# Fitting a minibinder to the sheet of a SnoaL-like protein

The surface in play is a stretch of β-sheet and an adjoining loop on a SnoaL-like domain-containing protein from Myroides. Hydrophobic side chains lie across its middle, bordered by tyrosines and polar or charged groups. A helical, 63-residue minibinder covers it.

Target sequence: MSNLELGKQQVIDFHINIQTWFNGTASNKEVLYKAIVNTFDPSFKMTNGDGNSVSYDAFTQWLPTVYGKFPTRQVEVKELKGYATFSHIIVEYIEIQQTEGIRTERESSAVFTLKDQQAIWYNLIERWV

Starting binder: VEFDEYEFELSNPRARVILQLIAEGDPDAEEFVEQFKREFAKKPSPETEREIRILERALRRYR

The predicted pose of the binder on its target:
């Protein structure tokens, strides 16, 4: 699998996993938690659409507080476009969340590093649509 | 390294993640700037041209 395909697949996989997490429908909650957080670099940082920074520590501490809190939330990604170097991948995409009739869209750009043929989340910047 | 918010303001999320790589001294940042430039050469606009100039200035200042 090419570096570009690894990055795009990681975007897809994360958003499937985070939807399951929000819905509270994991077959094994602890296994899903590790499947999510182990794909992030400990130095990961994101900037959300409101301009607030979220660190790896903040993100991993936030996850337990929202397990099953949004049982009807749908999360999907569209318009994936990848850019790669020898050691990094950037993936652009649109993230869509819909919860009880409220829909949000974010233009997202993520940076991944490569470890053992796996794309690892390193940075993410979002902009509201 | 911190960039002046008025001198280096970017709205495009891809440009912003590239700027962050530049600020960290990441060796791949220049290649991502060149890829960004090639893509927007196909559809030039004043906004994308401005953001390219900002990224190029950042590279010169911080490598």
């Amino acid at each position: 699998m090419s570096n570009l395909e690894l990055g795009k697949q990681q975007v897809i996989d994360f958003h499937i996993n985070i939807q399951t997490w929000f819905n509270g429908t994991a077959s094994n909650k602890e296994v899903l938690y590790k499947a999510i957080v182990n794909t992030f670099d400990p130095s990961f940082k994101m900037t959300n659409g409101d301009g607030n920074s979220v660190s790896y520590d903040a993100f991993t501490q936030w996850l337990p507080t929202v397990y099953g809190k949004f049982p009807t939330r749908q999360v999907e990604v569209k318009e994936l476009k990848g850019y790669a170097t020898f050691s990094h991948i950037i993936v652009e995409y649109i993230e869509i969340q819909q919860t009880e009739g409220i829909r949000t869209e974010r233009e997202s750009s993520a940076v991944f590093t490569l470890k053992d043929q796996q794309a690892i989340w390193y940075n993410l910047i979002e902009r509201w649509v | 390294v911190e960039f002046d918010e008025y001198e280096f303001e970017l709205s495009n999320p891809r440009a912003r993640v590239i700027l962050q790589l530049i600020a960290e001294g990441d060796p791949d940042a220049e290649e991502f700037v060149e890829q960004f430039k090639r893509e927007f050469a196909k559809k030039p606009s004043p906004e994308t041209e401005r953001e390219i100039r900002i990224l190029e200035r950042a590279l010169r200042r911080y490598r």

Every structure and outcome here comes from computation, and no affinity has been measured.

The binder's second helix lays P13 and V17 on the sheet around target I125, while its third sets F32 between target Y83 and H88. Each trial mutates the binder and is compared with the working design, the best so far, which stays in place unless a variant beats it.

## The third helix and target Y83

Trial 1 is P13->S/E39->W. P13 rests on target E107, I125 and R127, while E39 forms a salt bridge with target K81 and a hydrogen bond with Y83. Predicted binding is far weaker, and no reliable pose emerges. Losing the proline ring or adding a bulky indole could each be responsible.

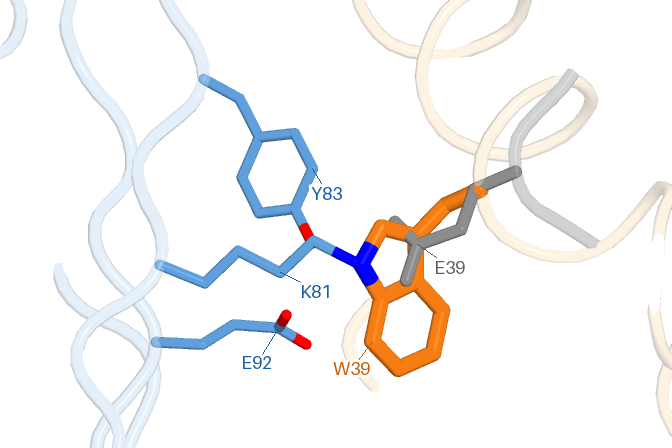
E39->W overlaid on the earlier pose near target K81, Y83 and E92, with the old side chain gray, the new one orange and target residues blue. These views use one predicted model apiece and draw its polar contacts as dashes; the text counts only contacts that most of the models share.

Trial 2, F36->L, replaces a third-helix residue with no stable target contact. It comes out ahead in the prediction and becomes the working design. L36 only grazes target Y83, but binder I18 now meets target I90 and binder Q35 leans on Y83, although E39 loses its salt bridge. The smaller side chain may let its neighbors settle onto the sheet.

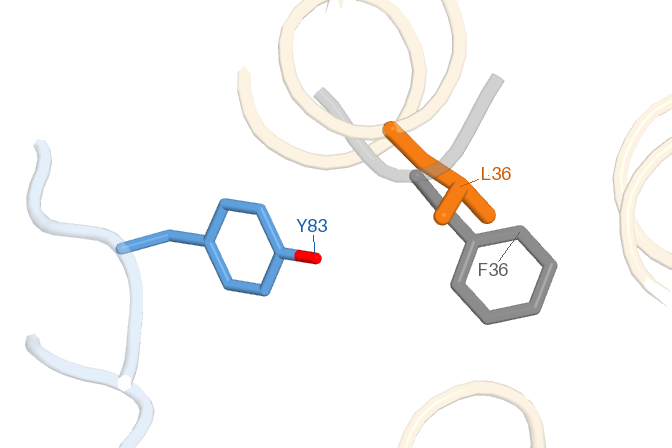
F36->L beside target Y83.

Trial 3, R16->V/E39->F, removes R16's packing on target I125 and E39's hydrogen bond to target Y83. The calculation strongly disfavors it. The binder adopts another pose, with V16 off the target and F39 over target E107 to S109, I125 and R127. The two lost contacts may have helped orient the helices.

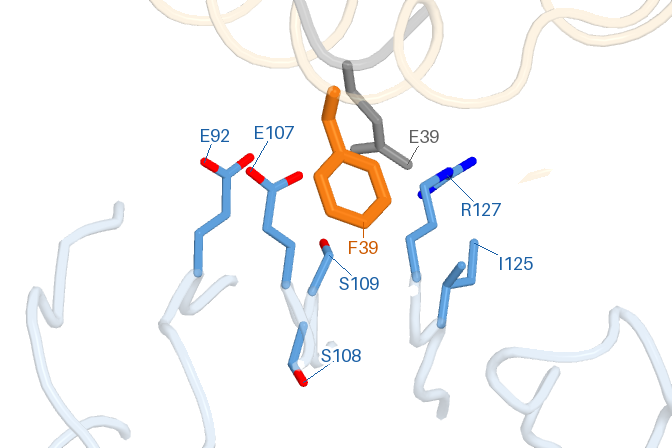
E39->F near target E107, S109, I125 and R127, with the old binder overlaid on the new pose.

In trial 4, L21->A/Q35->A, L21 starts in light contact with target H88, V111 and Y122, while Q35 lies on target Y83 and hydrogen-bonds to the A84 backbone. The variant falls behind in the prediction. In its altered pose, A21 meets target Y83 and A35 brushes E92. Two alanines probably leave too little surface to hold the original arrangement.

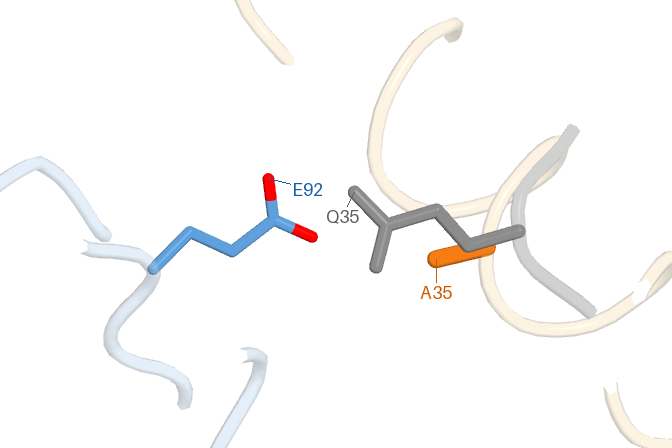
Q35->A near target E92, with the old binder overlaid on the new pose.

## Both helices across the sheet

Trial 5 combines R16->A/Q20->I/L21->M/Q35->K. Three of these residues have the contacts just described, and Q20 hydrogen-bonds to target N123. Modelled binding is much weaker, with no trustworthy placement. Several supports change together, so none can be singled out.

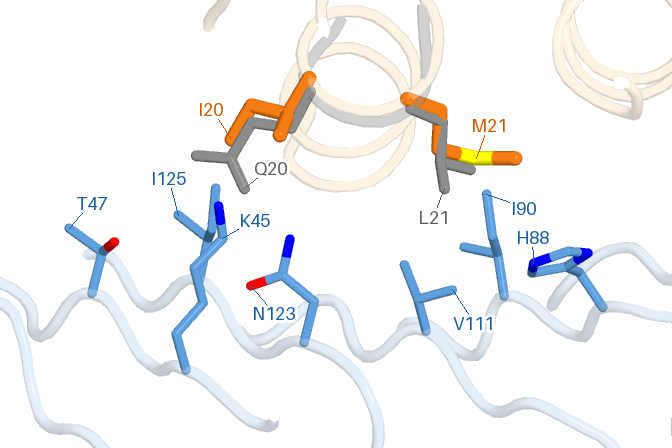
Q20->I/L21->M overlaid on the earlier pose near target H88, V111, N123 and I125.

Trial 6 is R16->E/I18->S/F32->Y/Q35->M. Besides the contacts of R16 and Q35, it alters I18 on target I90 and F32 against target Y83 to T85 and H88 to I90. It lands far behind in the prediction and has no dependable pose. Placing hydroxyl groups at 18 and 32 may be costly, since buried polar groups need hydrogen-bond partners.

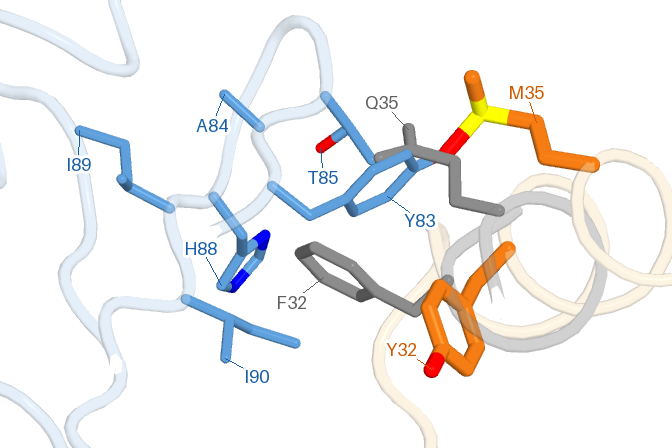
F32->Y/Q35->M beside target Y83, T85, H88 and I90.

Trial 7, R16->F/D28->L/F32->H/E39->V, revisits three of these contacts and adds D28, which hydrogen-bonds to target T85, S87 and H88. It is heavily disfavored by the calculation. The binder relocates, putting F16 on target T85, L28 by K45 and H32 by N123, with V39 unengaged. Leucine cannot make aspartate's side-chain hydrogen bonds, which may contribute.

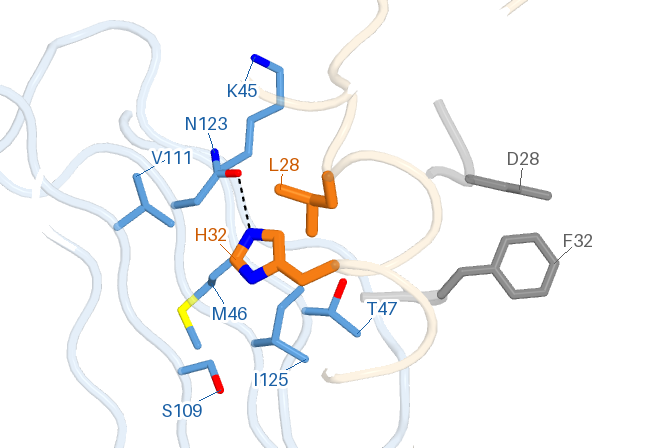
D28->L/F32->H near target K45, N123 and I125, with the old binder overlaid on the new pose.

## The polar borders

Trial 8 is S11->R/A23->K/D28->E/E34->R. S11 hydrogen-bonds to target R127, D28 holds the target's T85 loop, and A23 and E34 lack steady contacts. Predicted binding is about the same. E28 keeps all three hydrogen-bond partners, suggesting that either acid suits this loop. R11 retains a backbone bond to target R127 despite their like charges, K23 and R34 stay clear, and Q20 loses its bond.

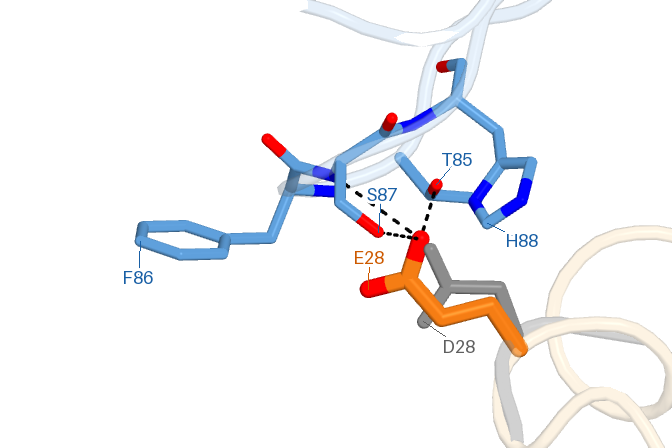
D28->E at target T85, S87 and H88.

Trial 9, Q20->F, exchanges the amide bonded to target N123 for a ring. The calculation disfavors it. F20 lies against target Y122 and N123, and P13 picks up target E107, but R14 loses its backbone hydrogen bond to target S109 and I18 leaves I90. Accommodating the ring may shift the helix in this design.

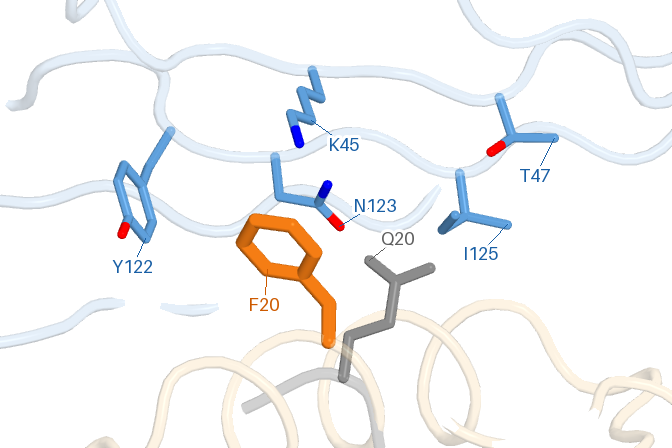
Q20->F beside target Y122 and N123.

In trial 10, F8->S/N12->S, F8 has no lasting contact and N12 skims target E92 and R127. The prediction is essentially unchanged. S8 stays off the target, S12 brushes R127 and P13 gains target E107. Neither original side chain appears to carry much of the interface.

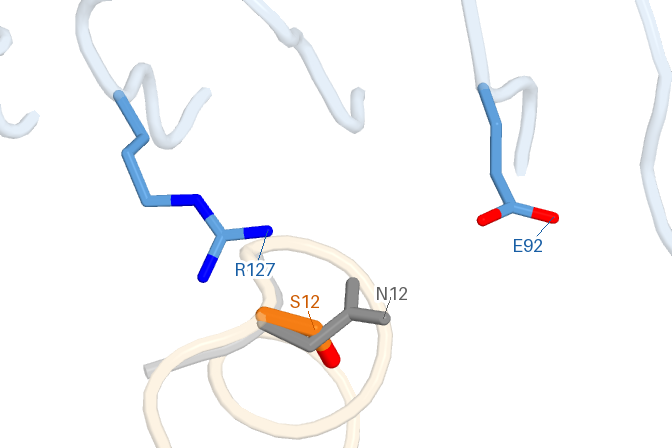
N12->S near target E92 and R127.

Trial 11, N12->K/E39->D, changes the same lightly engaged asparagine and the glutamate bonded to target Y83. Predicted binding is stronger, and both mutations join the working design. K12 and P13 meet target E107, while D39 keeps the Y83 hydrogen bond and also packs against that residue. A positive charge near E107 and a shorter acid are both plausible gains, but the trial cannot separate them.

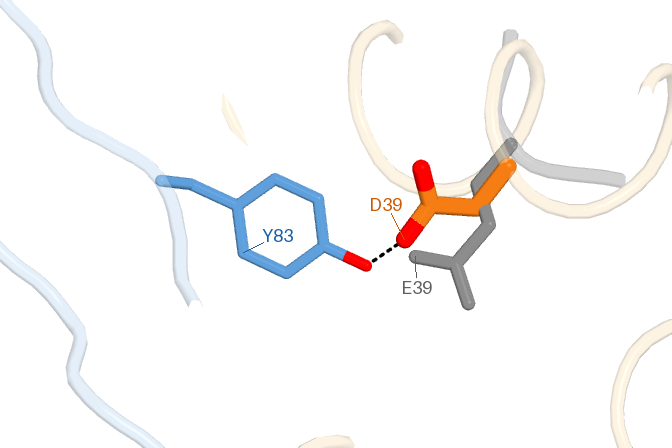
E39->D beside target Y83.

## The hydrophobic center and its neighbors

Trial 12, K12->N/F32->V, removes the lysine on target E107 and shrinks the ring lying between target Y83 and H88. The variant comes out far behind in the prediction. N12 only skims target R127, V32 keeps Y83, H88 and I90 but loses A84 and T85, and R14 lets go of Y83. Earlier working designs carried N12, so the smaller valine is the likelier cause, though it is not tested alone.

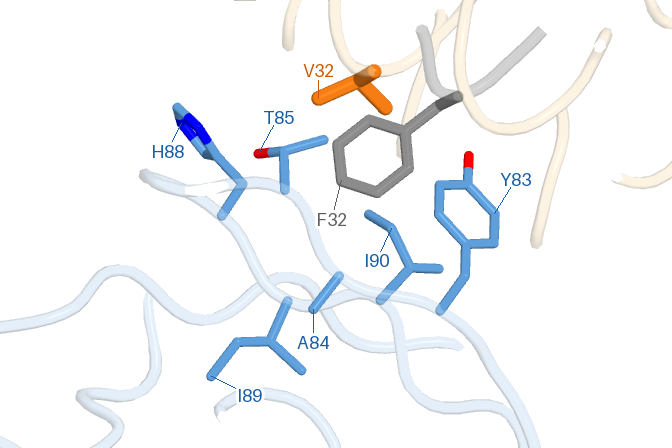
F32->V among target Y83, T85, H88 and I90.

Trial 13, Q35->M, replaces the glutamine that contacts target Y83 and the A84 backbone. The calculation shows no clear preference. M35 keeps the Y83 packing without the hydrogen bond, and K12 forms a salt bridge with target E107. The bond to A84 therefore looks dispensable.

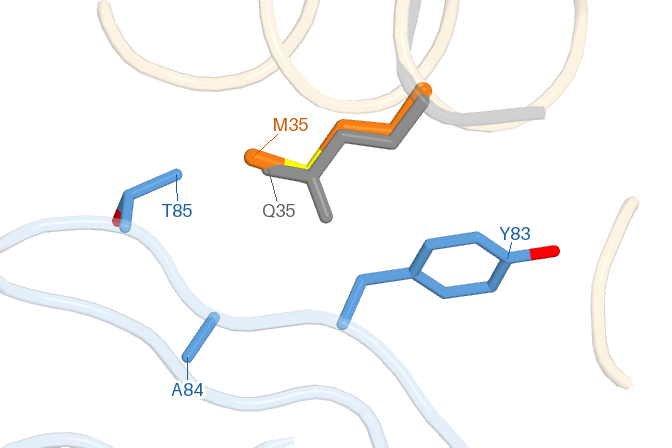
Q35->M near target Y83, A84 and T85.

Trial 14 is P13->H/V17->I/I18->R/D28->L. P13, V17 and I18 together cover the sheet from target I90 to R127, and D28 holds the T85 loop. Predicted binding drops sharply, and the pose is unresolved. A charge against target I90, a bulkier residue at 13 and the lost loop bonds are all possible causes.

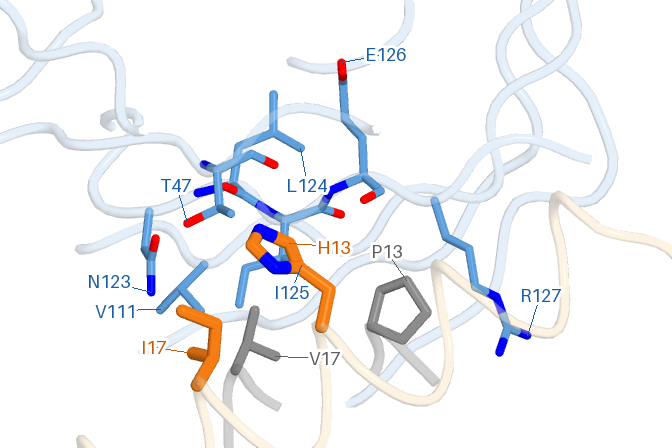
P13->H/V17->I overlaid on the earlier pose near target V111, I125 and R127.

## The periphery

In trial 15, F8->A/A15->T/Q20->F/R61->A, only Q20 starts with a steady contact, its bond to target N123. The calculation favors the variant, and all four mutations are carried forward. F20 again lies on target Y122 and N123, A8 grazes R127, and T15 and A61 make no stable contact. R14 stops packing on target Y83, but the S109 and I90 contacts lost in trial 9 survive. Since Q20->F alone was disfavored, its effect seems to depend on the surrounding sequence.

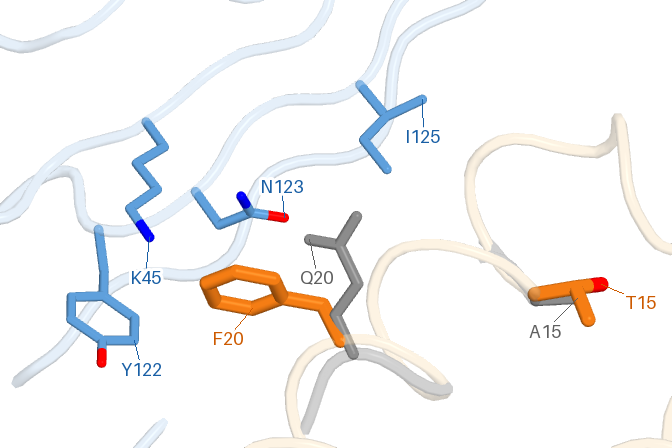
A15->T/Q20->F with target Y122, N123 and I125 drawn.

Trial 16, V1->M/F40->L, changes two residues that do not engage the target. It comes out level in the prediction. Neither replacement engages it either, which fits the result, although L36 rests more firmly on target Y83.

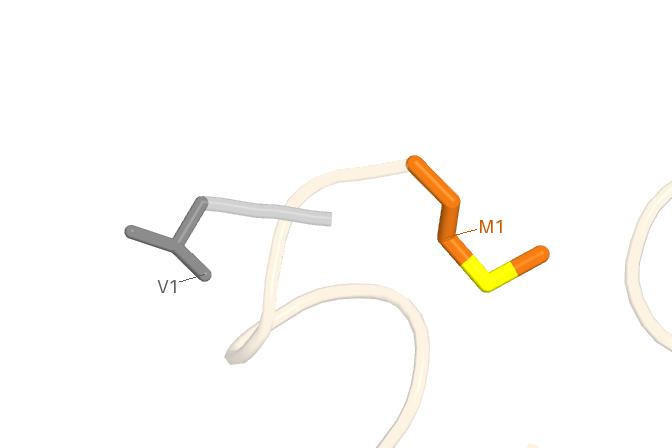
V1->M, with the old binder overlaid on the new pose and no target residue close enough to draw.

## Across the central strands

Trial 17 is P13->Q/F32->Y/Q35->E/D39->E. It alters P13 over target I125, F32 by target H88, and the two polar residues on target Y83. The calculation strongly disfavors it and finds no convincing pose. Earlier working designs tolerated E39, so suspicion falls more on the other three mutations.

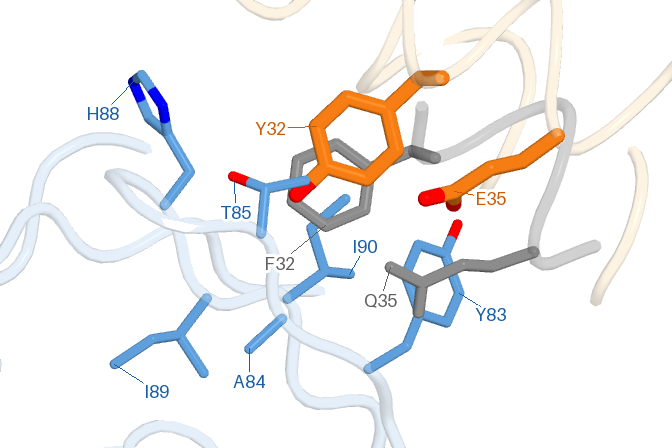
F32->Y/Q35->E beside target Y83, A84, H88 and I90.

Trial 18 is V17->E/E31->V/Q35->K/L36->F. V17 sits on target I90, S109, V111 and I125, E31 on T85, and Q35 on Y83, which L36 grazes. Modelled binding is far weaker. V31 and K35 touch target Y83, F36 loses contact, and E17 hydrogen-bonds to the V111 backbone, while I18 leaves I90 and R14 loses its S109 bond. Burying an acid among hydrophobic groups is probably costly, and L36->F also reverses an earlier gain.

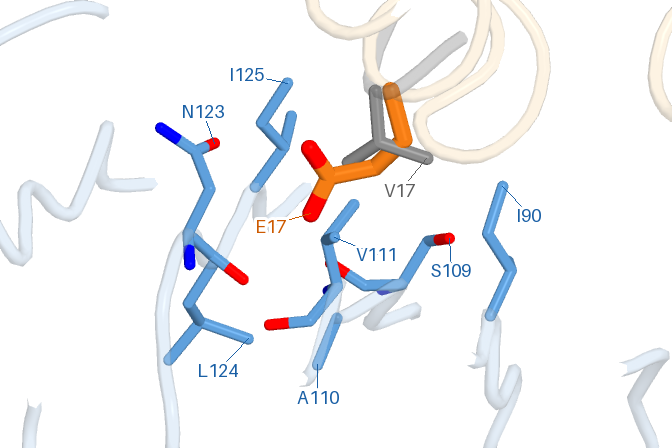
V17->E among target I90, S109, V111 and I125.

Trial 19, R16->S/V17->I/F20->V/E31->Q, changes R16 on target I125, V17 at the sheet's center, F20 on target Y122 and N123, and E31 on T85. It comes out behind in the prediction. S16 and Q31 keep their partners and I17 reaches more of the sheet, but V20 loses target Y122, and the hydrogen bonds from S11 to target R127 and R14 to S109 disappear. Isoleucine may lift the helix slightly, or the missing ring may matter.

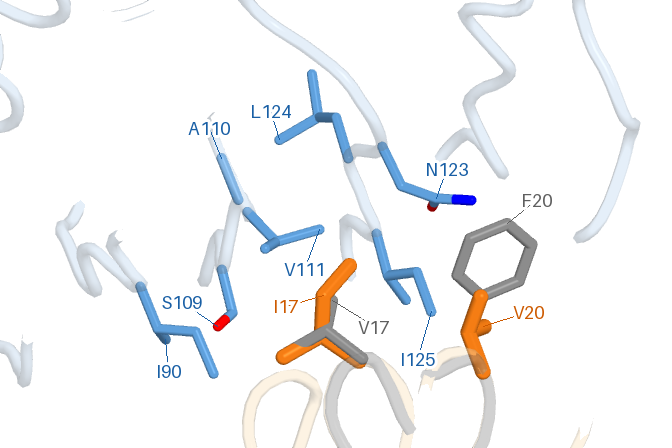
V17->I/F20->V over target V111, N123 and I125.

## What this surface asks of a binder

The best design is the one from trial 15, carrying F8->A/N12->K/A15->T/Q20->F/F36->L/E39->D/R61->A. It comes out far ahead of the start in the prediction, with a confidently modelled interface.

Final binder: VEFDEYEAELSKPRTRVILFLIAEGDPDAEEFVEQLKRDFAKKPSPETEREIRILERALRAYR

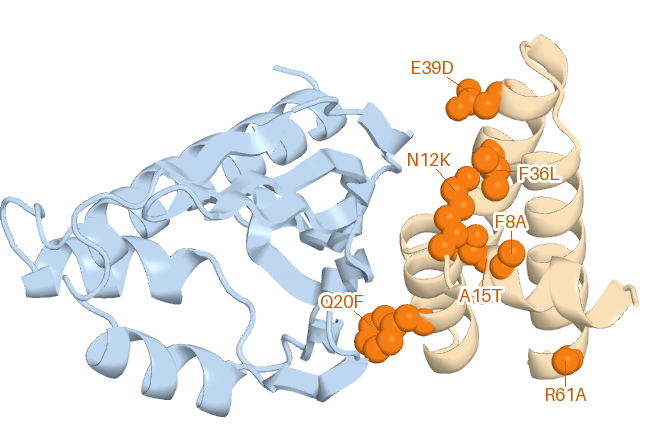
The final complex, with the target pale blue, the binder pale orange and side chains that differ from the start as orange spheres.

The predictions favor a hydrophobic center: P13 and a compact V17 over target S109 and I125, I18 on target I90, L21 on V111, and F32 between Y83 and H88. Every variant altering one of these binder residues is disfavored, though always with other mutations present. Behind them, leucine is preferred to phenylalanine at binder position 36.

Around that center, the favored designs keep an acid at 28 for target T85, S87 and H88, an acid at 39 for Y83, R16 on I125, and R14 reaching Y83, E92 and S109. Position 35 accepts glutamine or methionine against target Y83. K12 and F20 are favored only in combination with other mutations.

The calculations argue against placing charges or hydroxyls in the center, shrinking F32, or trading the acids at 28 and 39 for hydrophobic groups. An added contact is no guarantee of stronger predicted binding, especially when the second helix loses its hold on the sheet.